The binder covers a largely hydrophobic stretch of helices and neighbouring strands, edged with charged side chains, on the DNA-binding protein HU-beta from Candidatus Kryptonia. It is a 66-residue minibinder that lays two helices across this surface.

Target sequence: MTKTELVKILAEQIGLTVEEVERVIDGALAIIMDSLKKGDYVQIRGFGTFRVVKRKARIARNPKKGEIVPLDDRYVPDFKPTREFKQMVIESLRDRILEEKGLKPQSSDISAEEQQGSGEGETL

Starting binder: MSEKLKEAIATLSAAIKTGQKKLDEYEASGGSPDTKKEMKKAAEETLAAIIKFAFELAKDKEKEHQ

A model of the two together, with the target as the first chain:
């Protein structure tokens, strides 16, 4: 889904024009970026927090033999979802993990709650 | 449609209208820090309202599987 598609859906649902909704959405995205450029954060209730985090230099991917060469420390943008948001995604995509491992839930009408809660393998 | 979903739609509509007003004030002030701060607050509330709307919409679709 693109921003343009999201804006169209919202405008239809709330009875405003695409232009009215798009202007506000673009403004919100711009203020998030500007806030992070200043080292500030943007917290959105029920969603998460846009913030900057420090990435410390450690070991270059291909260091010279016997030498530890730290890369420059830097601040990068980061998003920390709320616990509730993280859990929604984990639960929604659990069947995809099971299918990738060759494990399928067969529990539509038998103790489905028990299988959904405990049926995952230990490794991916 | 659930009452919570109707409420989320109304809240989102109000948040968008407030956001437009704060953007207008920001532009009229030439980008003053005070109007920028108010625009940031309006942006946070708009995004929170979008999320609440999405959550209530998903809940209503799940109830259709009874």
């Amino acid at each position: 889904m693109t921003k343009t598609e999201l804006v169209k859906i919202l405008a239809e649902q709330i009875g405003l024009t695409v232009e009215e909704v798009e202007r506000v959405i673009d403004g919100a995205l711009a203020i998030i970026m500007d806030s992070l450029k200043k080292g500030d954060y943007v917290q959105i209730r029920g969603f998460g927090t846009f913030r900057v985090v420090k990435r410390k230099a450690r070991i270059a991917r291909n260091p010279k033999k016997g030498e530890i060469v730290p890369l420059d420390d830097r601040y990068v943008p980061d998003f920390k979802p709320t616990r509730e948001f993280k859990q929604m995604v984990i639960e929604s995509l659990r069947d995809r993990i099971l299918e990738e491992k060759g494990l399928k839930p067969q529990s539509s009408d038998i103790s489905a709650e028990e299988q959904q809660g405990s049926g995952e393998g230990e490794t991916l | 449609m659930s009452e919570k979903l109707k409420e989320a739609i109304a809240t989102l509509s109000a948040a968008i209208k407030t956001g437009q007003k704060k953007l207008d004030e920001y532009e009229a002030s030439g980008g003053s820090p005070d109007t920028k701060k108010e625009m940031k607050k309006a942006a946070e509330e708009t995004l929170a309202a979008i999320i609440k709307f999405a959550f209530e919409l998903a809940k209503d679709k799940e109830k259709e599987h009874q």

All structures here are predicted, and every verdict on binding is computed from them rather than measured. Each mutant is built on the best design so far, the template, and compared with it. Substitutions always refer to the binder.

## Mutant 1: Q20Y

If Q20Y goes in, the template is predicted to remain the better binder. Binder Q20, in helix 1, packs against target E20 and V24 and hydrogen-bonds to the E20 backbone. Tyrosine keeps the packing and reaches target R23, but gives up the hydrogen bond. A rigid ring may fit this spot poorly, and glutamine stays.

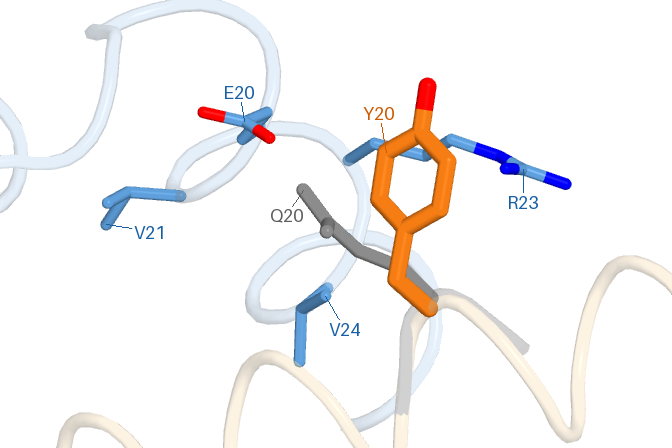
Q20Y beside target E20, V21, R23 and V24, with the old side chain in gray, the new one in orange and target residues in blue. Dashes in these pictures mark polar contacts in a single prediction; the discussion ignores those that don't recur across predictions.

## Mutant 2: E27D

Predicted binding after E27D is on par with the template's. Binder E27, further along helix 1, forms a salt bridge with target R23. Aspartate is one carbon shorter but carries the same charge and still makes the bridge. With nothing gained, the template is unchanged.

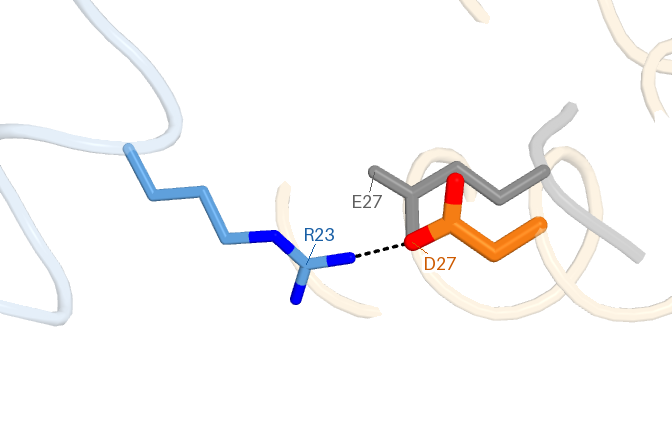
E27D next to target R23.

## Mutant 3: Q20M+K40F

For Q20M+K40F, the predicted strength of binding shrinks sharply. The mutant cannot be placed reliably on the target, so there are no new contacts to read. Binder K40, in helix 2, normally lies against target I31 and hydrogen-bonds to the Y41 backbone. Neither phenylalanine there nor methionine at 20 can offer the original side chain's hydrogen bond, but this pair cannot tell us which matters. Both are dropped.

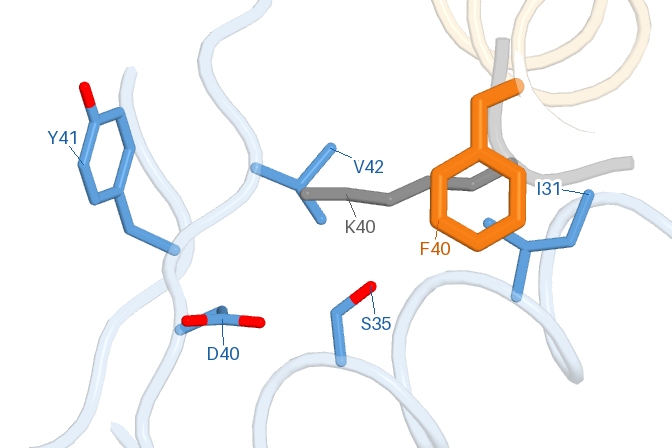
K40F among target I31, S35, D40, Y41 and V42.

## Mutant 4: A43V

The affinity prediction for A43V is a decline from the template. Binder A43 sits in helix 2 against target A28. Valine also touches target I31, while neighbouring binder E44 loses its packing on target V42. My reading is that a branched side chain crowds a close approach between helices, so alanine remains.

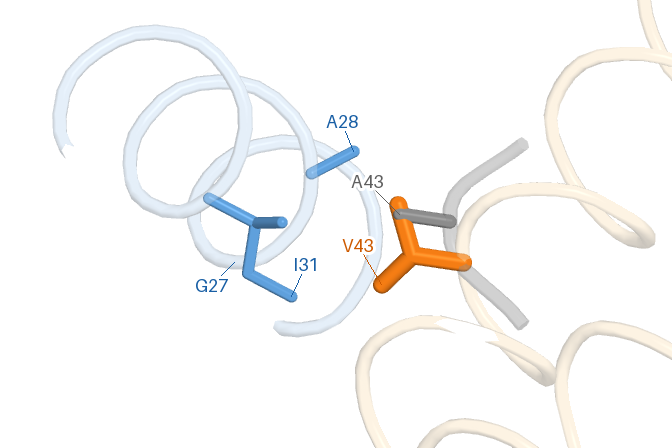
A43V facing target G27, A28 and I31.

## Mutant 5: M39H

With M39H, the template is predicted to be outperformed. Methionine at this helix 2 position packs only on target I31. Histidine keeps that contact, settles against target G27 and hydrogen-bonds to its backbone. Glycine leaves the backbone exposed, which plausibly suits a flat, polar ring. Although binder L23 and T46 lose touch with target V24, this mutant becomes the template.

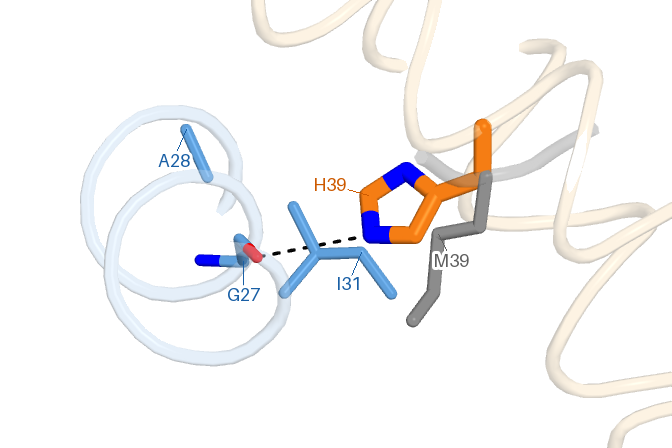
M39H near target G27, A28 and I31.

## Mutant 6: E27D

Binding after E27D, now alongside H39, is predicted to be far worse than the template's. The salt bridge to target R23 survives, and binder T46 regains target V24. However, binder H39 loses its hydrogen bond to target G27, and binder I16 leaves target V21. These shifts hardly explain so large a drop, but a substitution that is neutral in one background can evidently be costly in another. E27 stays.

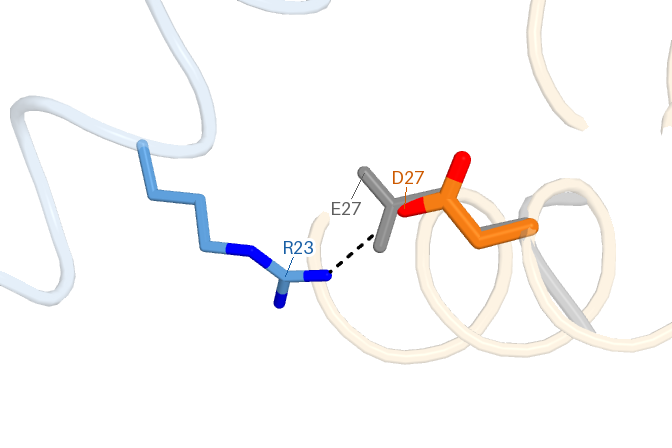
E27D and target R23 in the H39 background.

## Mutant 7: Q20K+F55Y

For Q20K+F55Y, modelled binding weakens. In this template, binder Q20 only packs on target V24. Lysine adds target E20 but puts a positive charge near target R23, a possible source of repulsion. At 55, late in helix 2, tyrosine rests on target M88 just as phenylalanine does. Either substitution could be responsible, and neither is kept.

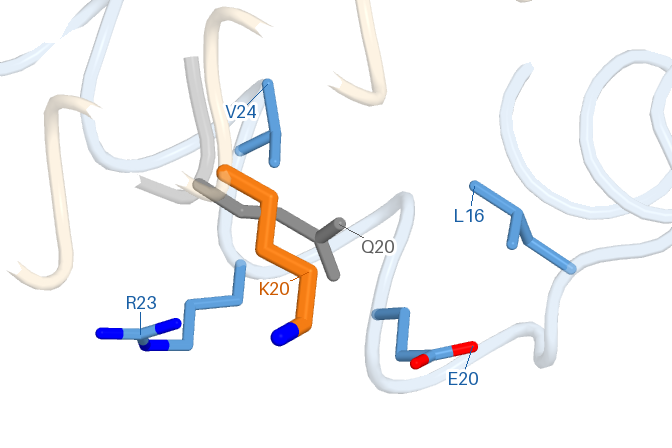
Q20K among target L16, E20, R23 and V24.

## Mutant 8: Q20Y+K59R

The affinity call for Q20Y+K59R is a steep predicted decline. No trustworthy bound arrangement emerges. Binder K59, toward the end of helix 2, has no consistent target contact in the template, whereas Q20 lies on target V24. Tyrosine is the natural suspect given mutant 1, though the arginine may contribute. The template stands.

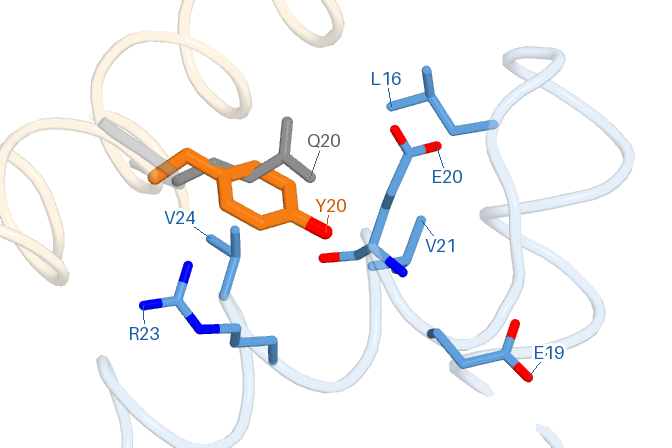
Q20Y with target L16, E19, E20, V21, R23 and V24.

## Mutant 9: K36R+F55V

If K36R+F55V goes in, the mutant is expected to outperform the template. Binder K36, early in helix 2, packs on target I31 and bridges to D34, close to the like-charged K38. Arginine preserves all of this, and its broad guanidinium group adds a hydrogen bond to target S35. Valine at 55 loses steady contact with target M88. The added bond is an appealing explanation, but it is not isolated, and both substitutions enter the template.

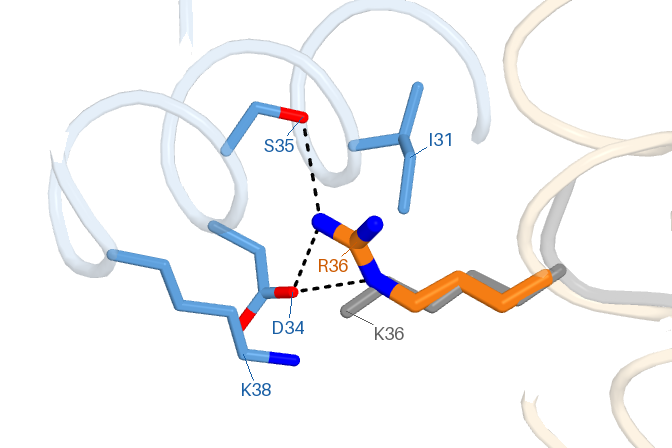
K36R beside target I31, D34, S35 and K38.

## Mutant 10: K6R+Q20L

Computed binding after K6R+Q20L is about level with the template's. Binder position 6, early in helix 1, makes no lasting target contact as lysine or arginine. Leucine at 20 keeps glutamine's packing on target V24 and adds E20, while binder K17 and T46 pick up target L16 and V24. An aliphatic side chain seems acceptable here, but the pair is not carried forward.

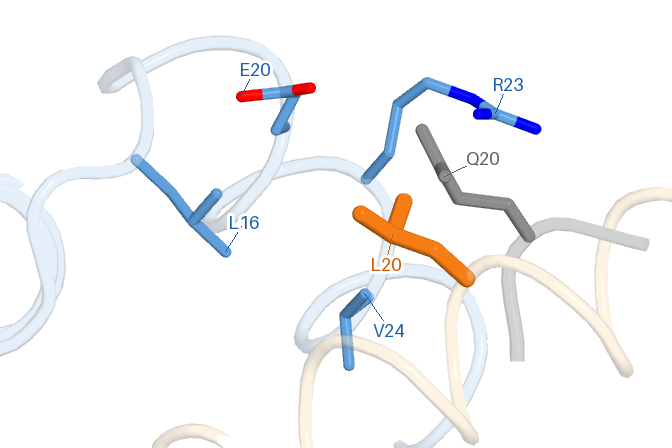
Q20L near target L16, E20, R23 and V24.

## Mutant 11: Q20M+I51F

For Q20M+I51F, the predicted strength of binding grows. Binder I51, in helix 2, touches only target F47. Phenylalanine extends to target G46, F85 and M88 as well, apparently filling an aromatic, hydrophobic patch. Methionine at 20 adds target E20 to the existing V24 contact, and binder K17 gains target L16.

Similar contacts bring no benefit in mutant 10, so I suspect F51, without proof. M20's presence here also shifts suspicion in mutant 3 toward K40F. This pair makes the new template.

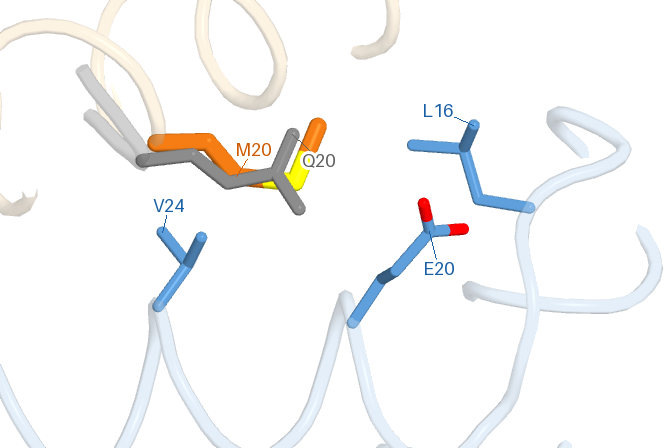
Q20M against target L16, E20 and V24.

## Mutant 12: K17Q+L23I

Predicted affinity for K17Q+L23I shows no real departure from the template. In helix 1, glutamine at 17 only grazes target L16, where lysine packs against it. Isoleucine at 23 keeps leucine's contact with target R23 and adds V24. Binder I16 and T46 gain packing, while H39 loses its hydrogen bond to target G27. The changes may simply cancel, and neither substitution is retained.

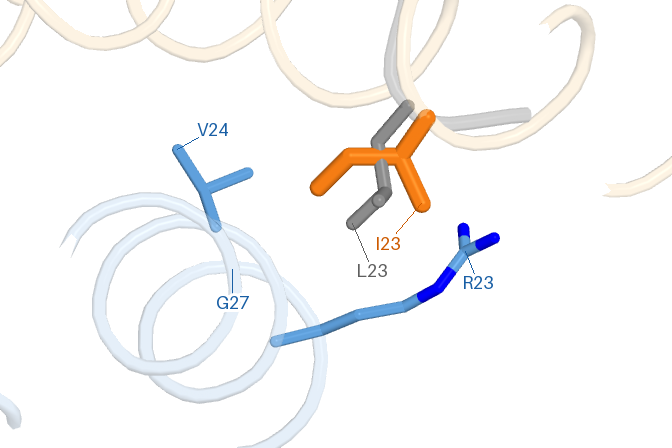
L23I facing target R23, V24 and G27.

## Mutant 13: E44H

With E44H, the template is predicted to be the better binder by a wide margin. Binder E44, in helix 2, packs on V42 in a target strand, which histidine scarcely reaches. Binder L47 gains target I32, but R36 loses its hydrogen bond to target S35, K40 its salt bridge to target D40, and K17 its packing on target L16. Glutamate may help seat this part of the helix, and it stays.

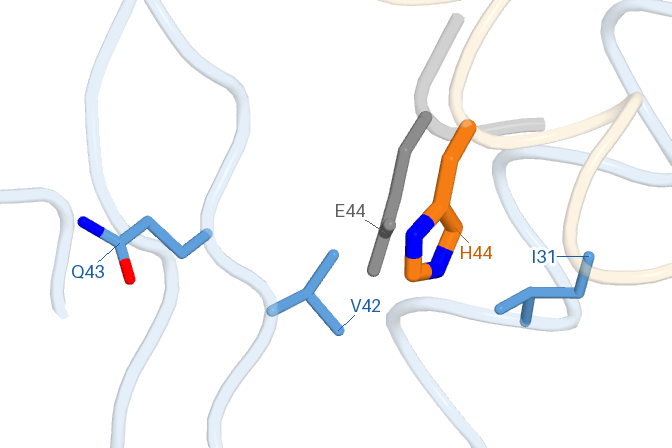
E44H near target I31, V42 and Q43.

## Mutant 14: L23Q+H39V

Binding after L23Q+H39V is modelled as much worse than the template's. Glutamine at 23 still packs on target R23 and adds hydrogen bonds to its side chain and backbone. Valine at 39 loses histidine's hold on target G27 and I31, and binder I50 comes off target I25. Valine is probably too short to reach from 39, though Q23 cannot be cleared. Both are discarded.

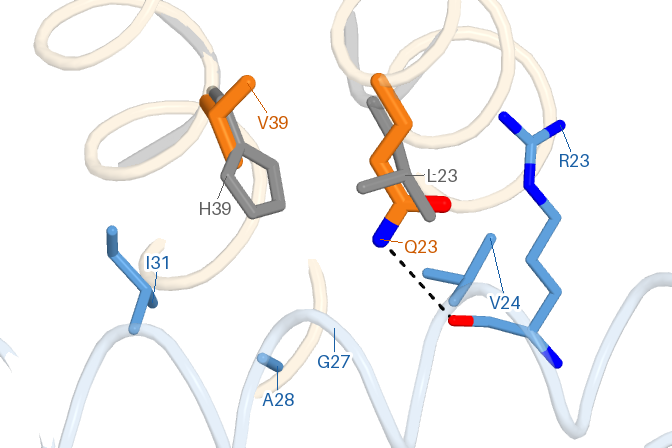
L23Q+H39V along target R23, V24, G27, A28 and I31.

## Mutant 15: Y26L+A43V

For Y26L+A43V, expected binding falls substantially. Binder Y26, in helix 1, just brushes target I31, and leucine makes no steady contact. Valine at 43 again adds target I31 to A28, while binder R36 loses both I31 and its salt bridge to target D34. That fits the crowding inferred from mutant 4, although removing the tyrosine may add to the cost. The template is unchanged.

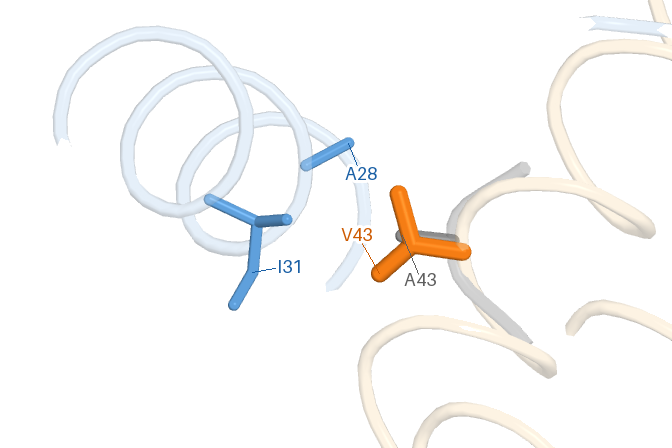
A43V beside target A28 and I31.

## Mutant 16: E44L+F53D

The affinity forecast for E44L+F53D is a large decline. The complex has no dependable predicted arrangement. In the template, binder E44 rests on target V42, and F53, in helix 2, packs on target I9, L10 and Q13. Aspartate would bring a charge onto a mostly nonpolar patch, while leucine removes a glutamate already shown to be sensitive. Either could be enough, and neither is kept.

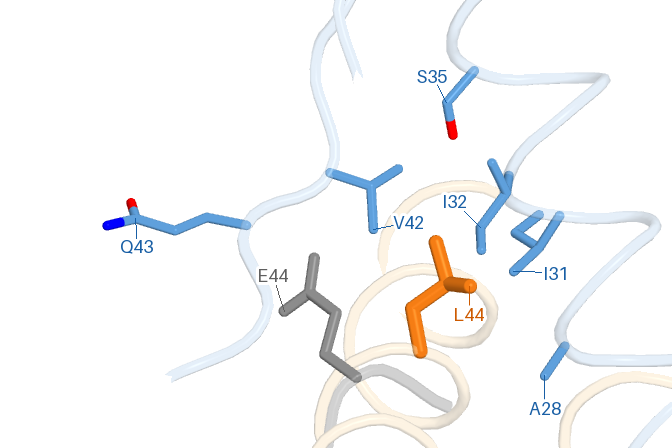
E44L, with the mutant laid onto the template's pose, near target A28, I31, I32, S35, V42 and Q43.

## Mutant 17: I9K+F53L

If I9K+F53L goes in, the template is predicted to be roughly matched. Binder I9, in helix 1, only skims target Q13 and I14, whereas lysine packs on Q13 and hydrogen-bonds to it. Leucine at 53 trades phenylalanine's packing for glancing contact with target L10, Q13 and I14. The new bond may offset the smaller hydrophobe, though helix 1 contacts also rearrange. The template stays.

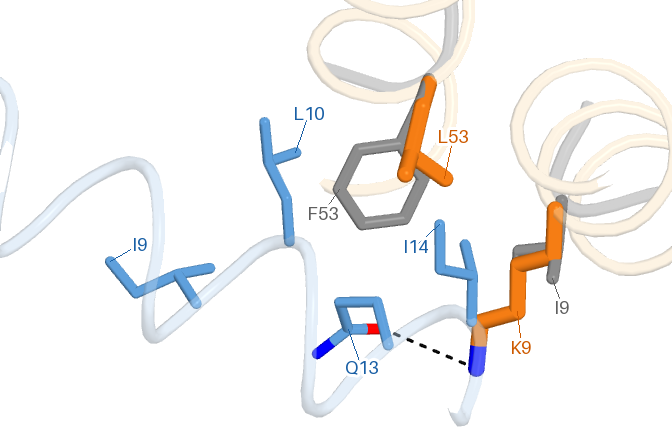
I9K+F53L around target I9, L10, Q13 and I14.

## Mutant 18: S13K+H39F

Predicted binding after S13K+H39F is comparable to the template's. Lysine at 13, in helix 1, keeps serine's contact with target I14 and reaches L16. Phenylalanine at 39 covers target G27 and I31 like histidine, but without the hydrogen bond. Together with mutants 5 and 14, this suggests that a ring lying on that patch matters more than the bond, although K13 could be compensating. Neither substitution is adopted.

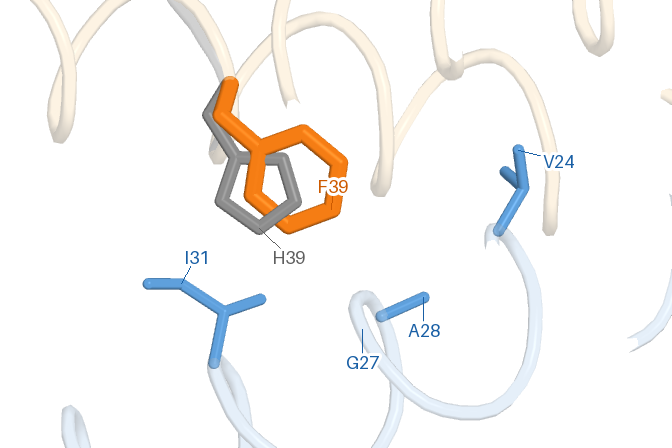
H39F over target V24, G27, A28 and I31.

## The resulting design

The best design is mutant 11, which carries Q20M+K36R+M39H+I51F+F55V. It is predicted to bind far better than the starting binder, and its interface is modelled with confidence.

Final binder: MSEKLKEAIATLSAAIKTGMKKLDEYEASGGSPDTRKEHKKAAEETLAAIFKFAVELAKDKEKEHQ

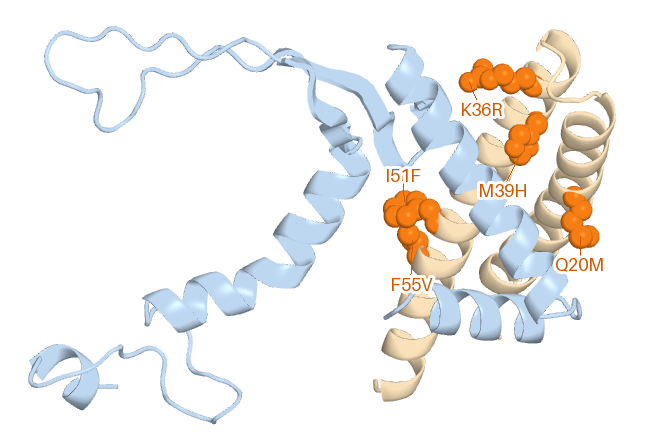
The whole final complex, with the target in pale blue, the binder in pale orange and side chains that differ from the start as orange spheres.

## What the target wants

The predictions favor a hydrophobic centre on binder helix 2: L47 on target A28 and I44, I50 on target L10 and I25, and a large nonpolar residue at 53. Position 51 appears to suit an aromatic reaching target F47, F85 and M88, though F51 is only tested with M20. Earlier in that helix, they favor a ring at 39 over target G27, a small alanine at 43 and glutamate at 44. The accompanying polar contacts join binder R36 to target D34 and S35, K40 to target D40 and Y41, and E45 to target R45.

On helix 1, the favored design sets L12 and I16 against target I14, an uncharged, flexible side chain at 20 against target V24, and D24 and E27 against target R23.

The predictions argue against tyrosine at 20, valine at 43, histidine at 44 and, once H39 is present, aspartate at 27. Lysine at 20, valine at 39, phenylalanine at 40, leucine at 44 and aspartate at 53 are also suspect, though each appears only in a pair. Extra local contacts are an unreliable guide here, since several mutants that gain them are predicted to bind worse.